Mutating a nanobody against a GNAT family acetyltransferase from Bacillota

Target sequence: MKILKIKALDQETENKLLVIWESSVRATHNFLSDPEINNIKKYVPHALRRVSHLIVAYDENEPVAFMGINDRKLEMLFVDANQRGNGIGKALITYGIHNLDINELAVNEQNPGARGFMNIWDLKQ

Starting nanobody, numbered sequentially like the target: QVQLVESGGGLVRPGGSLRLSCAASGSIGGFDEMGWYRQAPGKQRELVARISIGGSTGYADSVKGRFTISRDNAKNAVYLQMNSLKPEDTAVYYCNAENLVLSGAEYWGQGTQVTVSS

Every structure and effect described here came from computational prediction, and none was measured.

1. The first mutant combined D32F in CDR1 with V101H in CDR3, and was predicted to bind much less strongly than the template, the best design so far. In the template, D32 lay against the target's I40, and V101 against Y43 and V44 on the same target helix. The mutant could not be placed reliably, so neither mutation could be singled out.

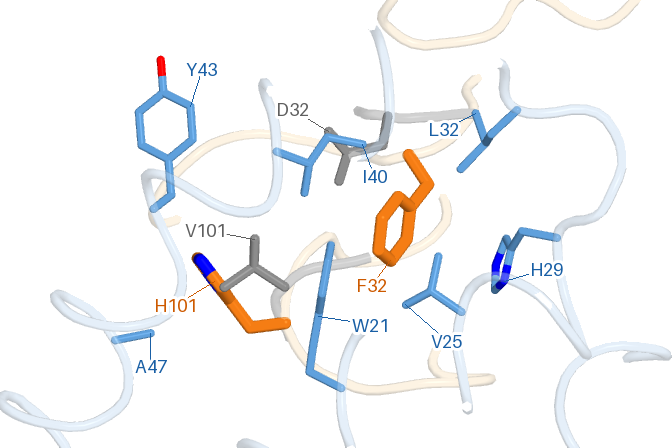
V101H and D32F near target residues W21, I40 and Y43, with old side chains in gray, new ones in orange and the target's in blue. Each close-up shows one of several predicted models, with close polar atoms joined by dashes; the discussion ignores those that don't recur across predictions.

2. Taken together, R50K in CDR2 and S103H in CDR3 appeared roughly neutral for predicted binding, and the template stayed. Lysine touched the target's F31 as arginine had. Histidine kept serine's backbone hydrogen bond with target E75 and its contact with F78, but lost the bond to the L77 backbone. The binder shifted, and its framework W108 met target G113. The mutations may have been individually harmless or may have offset each other.

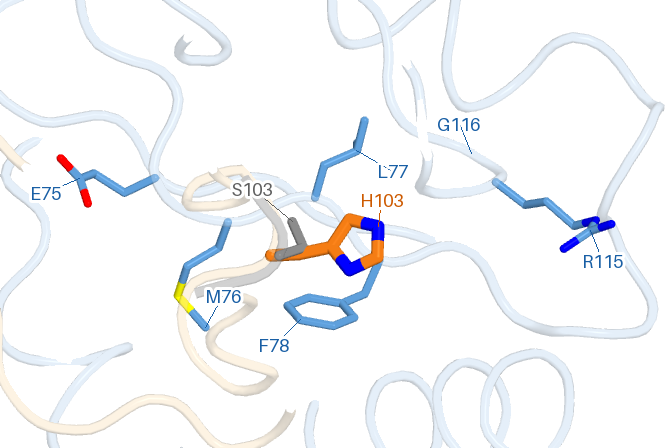
S103H with target residues E75, M76, L77 and F78.

3. The E106L mutant, altered in CDR3, was predicted to bind about as well as the template and was not kept. Glutamate had only grazed the target's V107, N108 and N119, and leucine grazed V107 and N108. With so little contact, trading a charge for a hydrocarbon probably mattered little.

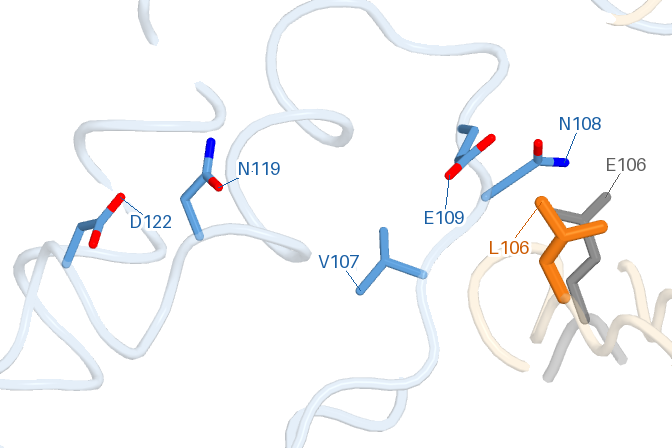
E106L with target residues V107, N108 and N119.

4. With V101I, the binder was expected to bind less tightly, so valine stayed. It had rested against the target's Y43 and V44, whereas the mutant had no dependable pose. Isoleucine is also hydrophobic and branched but is a carbon larger, which may have been too much for this spot.

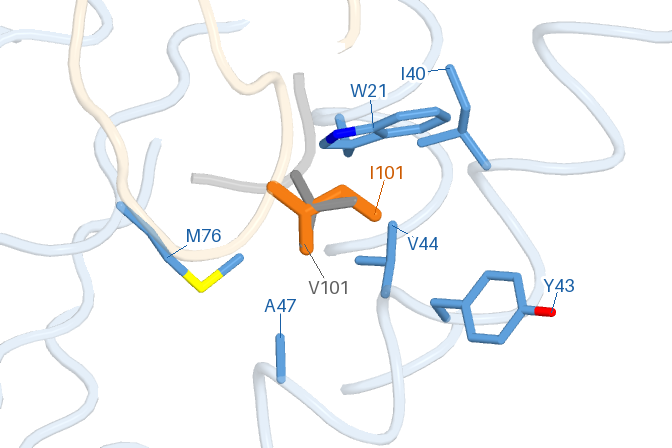
V101I with target residues I40, Y43, V44 and A47.

5. E33H, in CDR1, impaired predicted binding and was dropped. Glutamate had contacted H29 and F31 in a target loop, while histidine reached only F31. The binder moved, losing the hydrogen bond from its S56 to target E36 and the backbone bond from its S103 to target E75. A rigid ring may have fitted this loop poorly enough to disturb distant contacts.

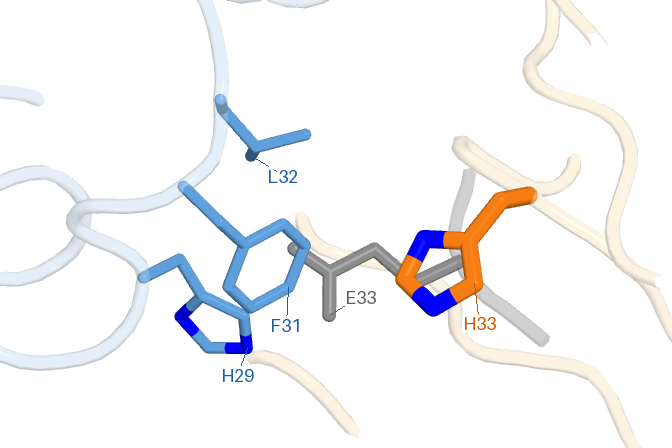
E33H with target residues H29, F31 and L32.

6. The mutant carrying R50S and the CDR3 mutation G104I was predicted to bind about as strongly as the template, which was retained. Serine still touched the target's F31. Glycine had scarcely reached target E75 and N108, but in a shifted pose isoleucine lay against target L74 through L77, L105, A106 and I120. The broader contact brought no net gain, perhaps because the shift or the loss of arginine canceled it.

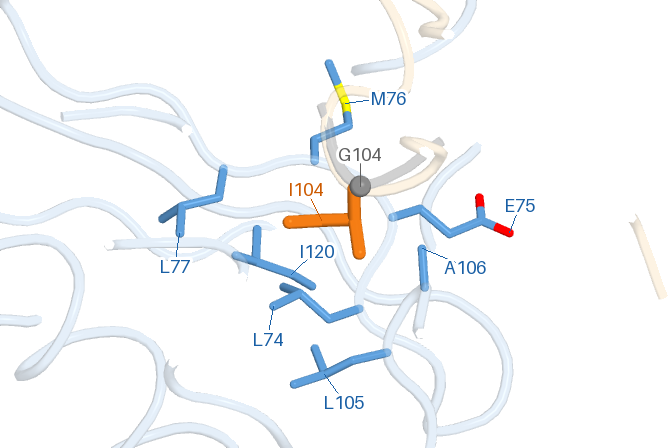
G104I with target residues L74 through L77, L105, A106 and I120.

7. Taken on its own, V101T appeared to disfavor binding strongly in the prediction, and it was discarded. Valine's fit against target Y43 and V44 gave way to an uncertain pose. Threonine has nearly the same shape, with a hydroxyl in place of a methyl, which suggested that this site needed a nonpolar group as well as the right size.

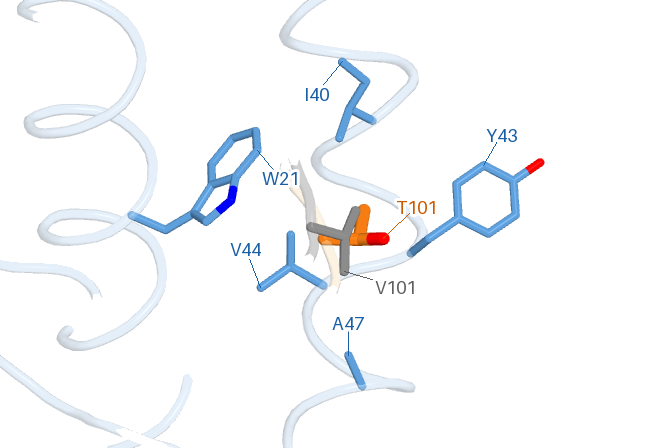
V101T with target residues W21, I40, Y43 and V44.

8. Against the template, the CDR2 mutant G58D was predicted to bind far tighter, and it became the new template. Glycine had hardly touched the target's F31, whereas aspartate sat against it. The binder's R50 also gained a hydrogen bond to the backbone of target T28, although its E33 no longer pressed against H29. The carboxylate may have helped orient the positively charged R50 while filling space beside the ring.

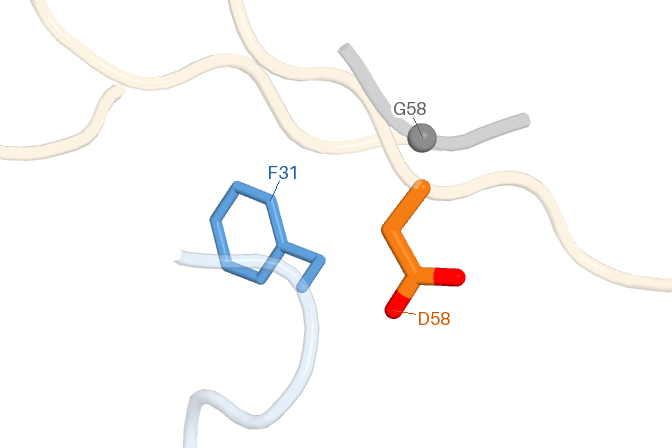
G58D with target residue F31.

9. With R50L and V101I together, the binder was expected to bind less tightly, and neither was kept. Leucine preserved the contact with target F31 but could not make arginine's hydrogen bond to T28. Isoleucine touched target I40 as well as Y43 and V44, while the binder's L100 lost I40, hinting at crowding. V101I had already been unfavorable alone, so the cost of R50L remained unclear.

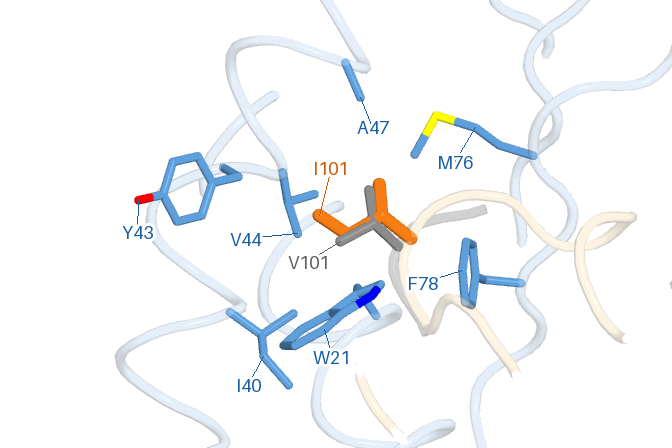
V101I with target residues I40, Y43 and V44.

10. L100V, in CDR3, greatly impaired predicted binding and was rejected. Valine kept leucine's backbone hydrogen bond to target W21 and its contacts with H29 and I40, and added L32. However, the binder shifted. Despite new contacts, including a bond from its G54 backbone to target E36, its E33, R50 and S56 lost hydrogen bonds to target H29, T28 and E36, respectively. The shorter side chain may have reached its partners only by pulling the binder out of alignment.

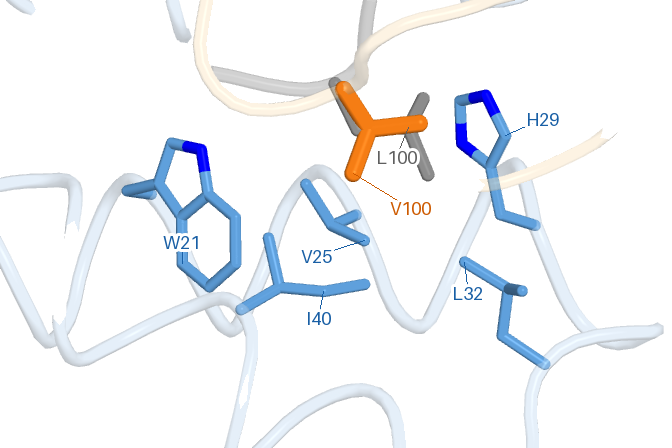
L100V with target residues W21, H29, L32 and I40.

11. The CDR3 mutant A105R was predicted to bind much less strongly than the template, so alanine stayed. Alanine had brushed the target's E75 and A106, and arginine leaned on A106 without pairing with that glutamate. The pose moved, bringing binder I53 against target E36, N39 and I40. Meanwhile, binder E33 lost its hold on H29 and F31, and R50 its bond to T28. Accommodating the long side chain probably cost more than the new contacts returned.

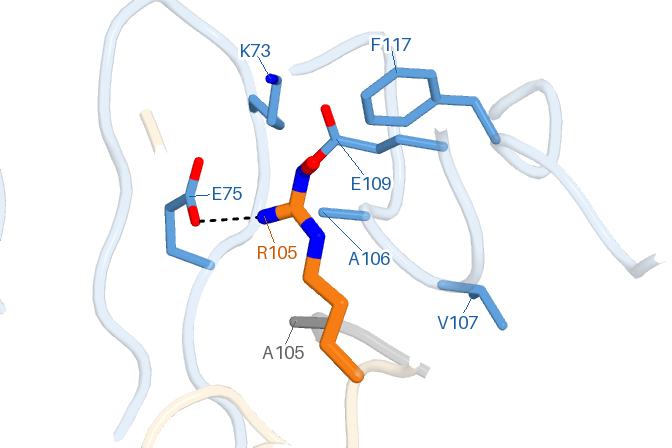
A105R with target residues K73, E75 and A106.

12. Taken alone, D58F appeared strongly unfavorable for predicted binding, and aspartate was retained. Phenylalanine also touched the target's F31, but the hydrogen bonds from binder R50 to T28 and binder E33 to H29 disappeared, with E33 merely resting against H29. This supported the inference that aspartate organized nearby polar contacts, which an aromatic ring could not do.

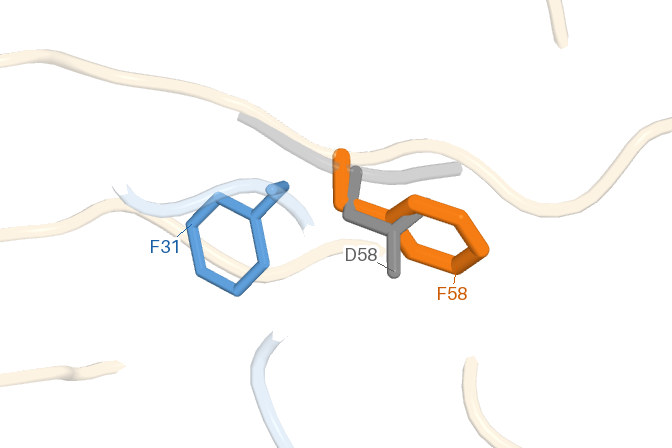
D58F with target residue F31.

13. Compared with the template, the CDR2 mutant I51W was predicted to bind far more weakly and was set aside. Isoleucine had only skimmed the target's F31, and tryptophan made no consistent target contact in a different pose. The contacts did not explain the loss. This position usually faces into a nanobody's core, so the bulky ring may have distorted CDR2.

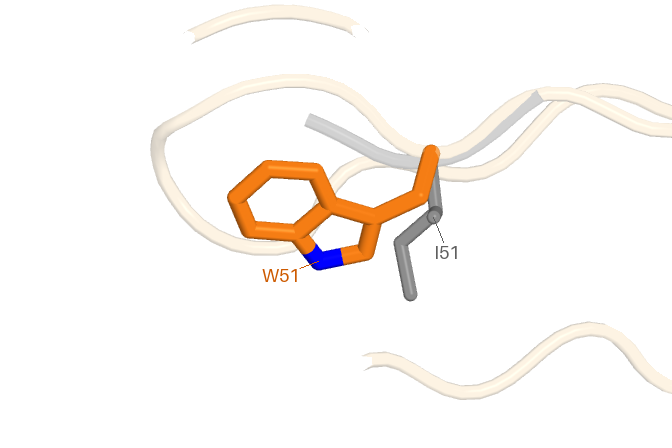
I51W, with the old binder laid onto the new pose and no target residue close enough to draw.

14. With V101A, the binder was expected to bind less tightly, and the template stood. Alanine still reached the target's Y43 but lost V44, probably leaving the hydrophobic site underfilled. Smaller, larger and more polar replacements had now each fared worse than valine.

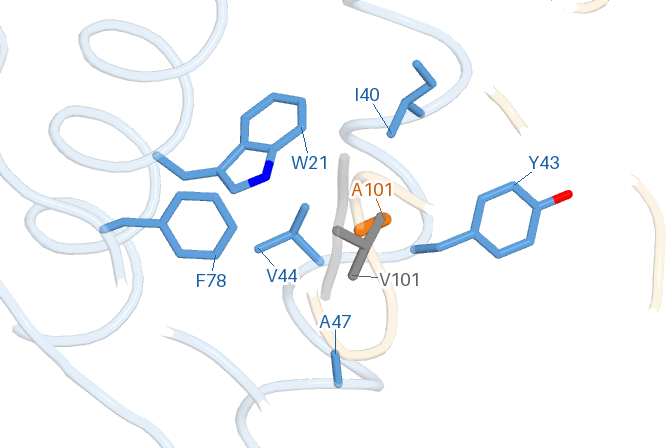
V101A with target residues Y43, V44 and A47.

15. E106L, this time on the template containing D58, left predicted binding essentially unchanged and was not adopted. Glutamate lay at the fringe of target A106, V107 and N108, and leucine only just reached N108. As before, neither side chain appeared to engage the target enough to matter.

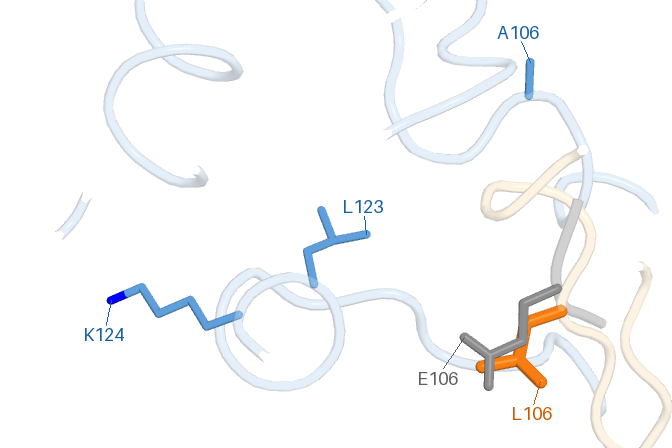
E106L with target residues A106, L123 and K124.

16. The mutant pairing E33I with the CDR3 mutation L102S was predicted to bind more strongly and became the template. Glutamate had hydrogen-bonded to target H29 and touched F31; in a shifted pose, isoleucine nestled against H29, F31 and L32. Leucine 102 had made only glancing contact with target A47, E75 and M76, and serine just brushed E75. A nonpolar side chain plausibly suited the F31 and L32 surface, but neither mutation was tested alone.

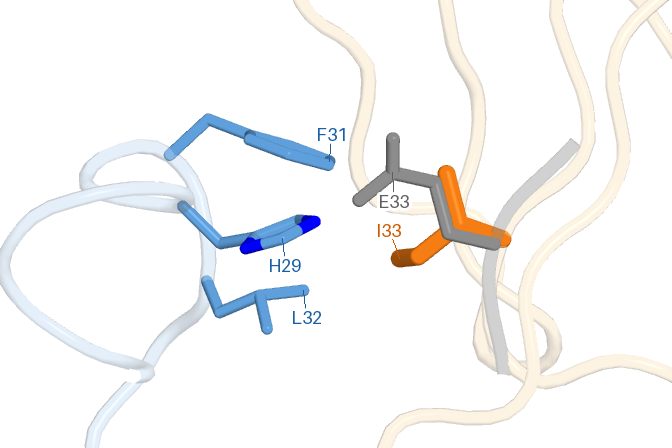
E33I with target residues H29, F31 and L32.

17. Taken on its own, S103N appeared to favor binding in the prediction and was carried forward. In this template, serine bonded to the target's L77 backbone and touched F78. Asparagine kept both, reached target K124 and restored the backbone hydrogen bond with E75. The binder's S102 also bonded to E75, as did its G104, backbone to backbone. The amide may have settled CDR3 along the exposed edge of this target strand.

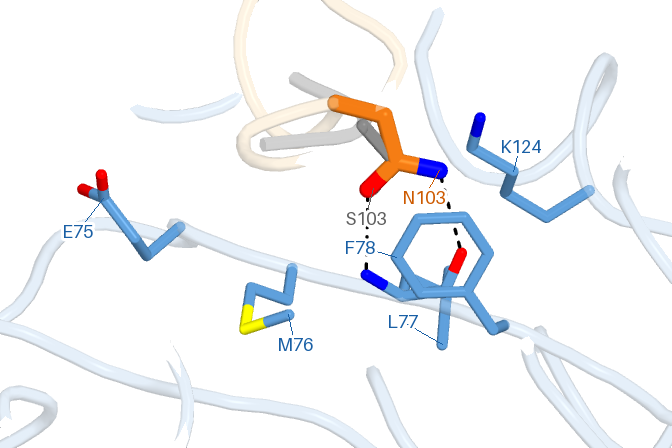
S103N with target residues E75, L77, F78 and K124.

18. Set against that template, the N103E mutant was predicted to bind more weakly, so asparagine stayed. Of asparagine's contacts with target E75, L77, F78 and K124, glutamate kept only F78. The pose shifted, and binder S102 lost its bond to E75. Glutamate's side chain cannot donate a hydrogen bond as an amide can, and its charge may have been repelled by E75.

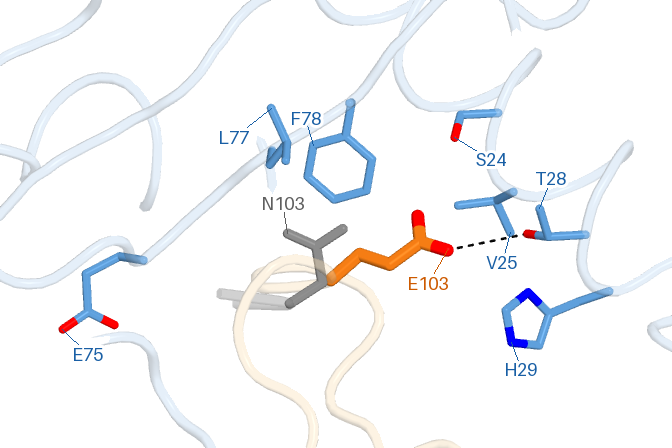
N103E with target residues E75, L77 and F78.

The best design was mutant 17, carrying E33I, G58D, L102S and S103N. It had a confidently modeled interface and was predicted to bind far more strongly than the starting nanobody.

Final sequence: QVQLVESGGGLVRPGGSLRLSCAASGSIGGFDIMGWYRQAPGKQRELVARISIGGSTDYADSVKGRFTISRDNAKNAVYLQMNSLKPEDTAVYYCNAENLVSNGAEYWGQGTQVTVSS

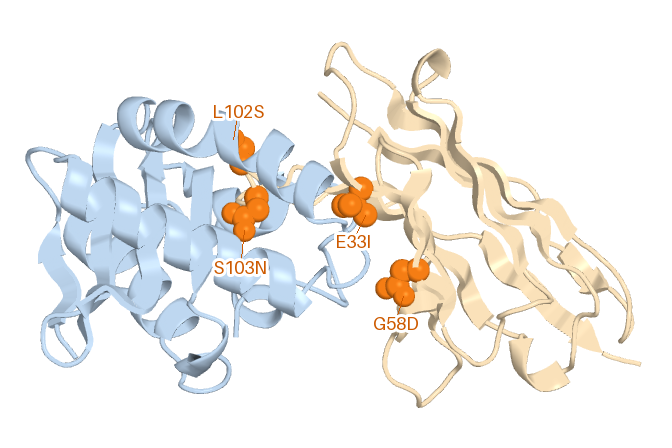
The final complex, with the target in pale blue, the binder in pale orange and the side chains that differ from the start as orange spheres.

Around the target's H29, F31 and L32, the predictions favored close packing supported by hydrogen bonds. Aspartate at binder position 58 gave the largest predicted gain, lying against F31 and apparently helping binder R50 bond to T28. Isoleucine suited position 33, at least together with S102. The binder's E98 bonded to target H29, and its S52 and S56 to target E36, though these positions were never mutated.

Against the target's helices, the predictions favored nonpolar side chains of closely matched size: leucine at binder position 100 by W21 and I40, and valine at 101 by Y43 and V44. Along the target strand from E75 to F78, they favored compact, neutral hydrogen-bonding residues, notably asparagine at 103, flanked by S102 and G104.

The predictions argued against shortening binder L100 or replacing V101, and against histidine at 33, tryptophan at 51, phenylalanine at 58, glutamate at 103 and arginine at 105. Position 106 tolerated leucine in earlier templates, but that was not retested once E106 lay against target N111, I120 and L123. Added contact alone did not ensure better predicted binding, particularly when it came at the expense of existing hydrogen bonds.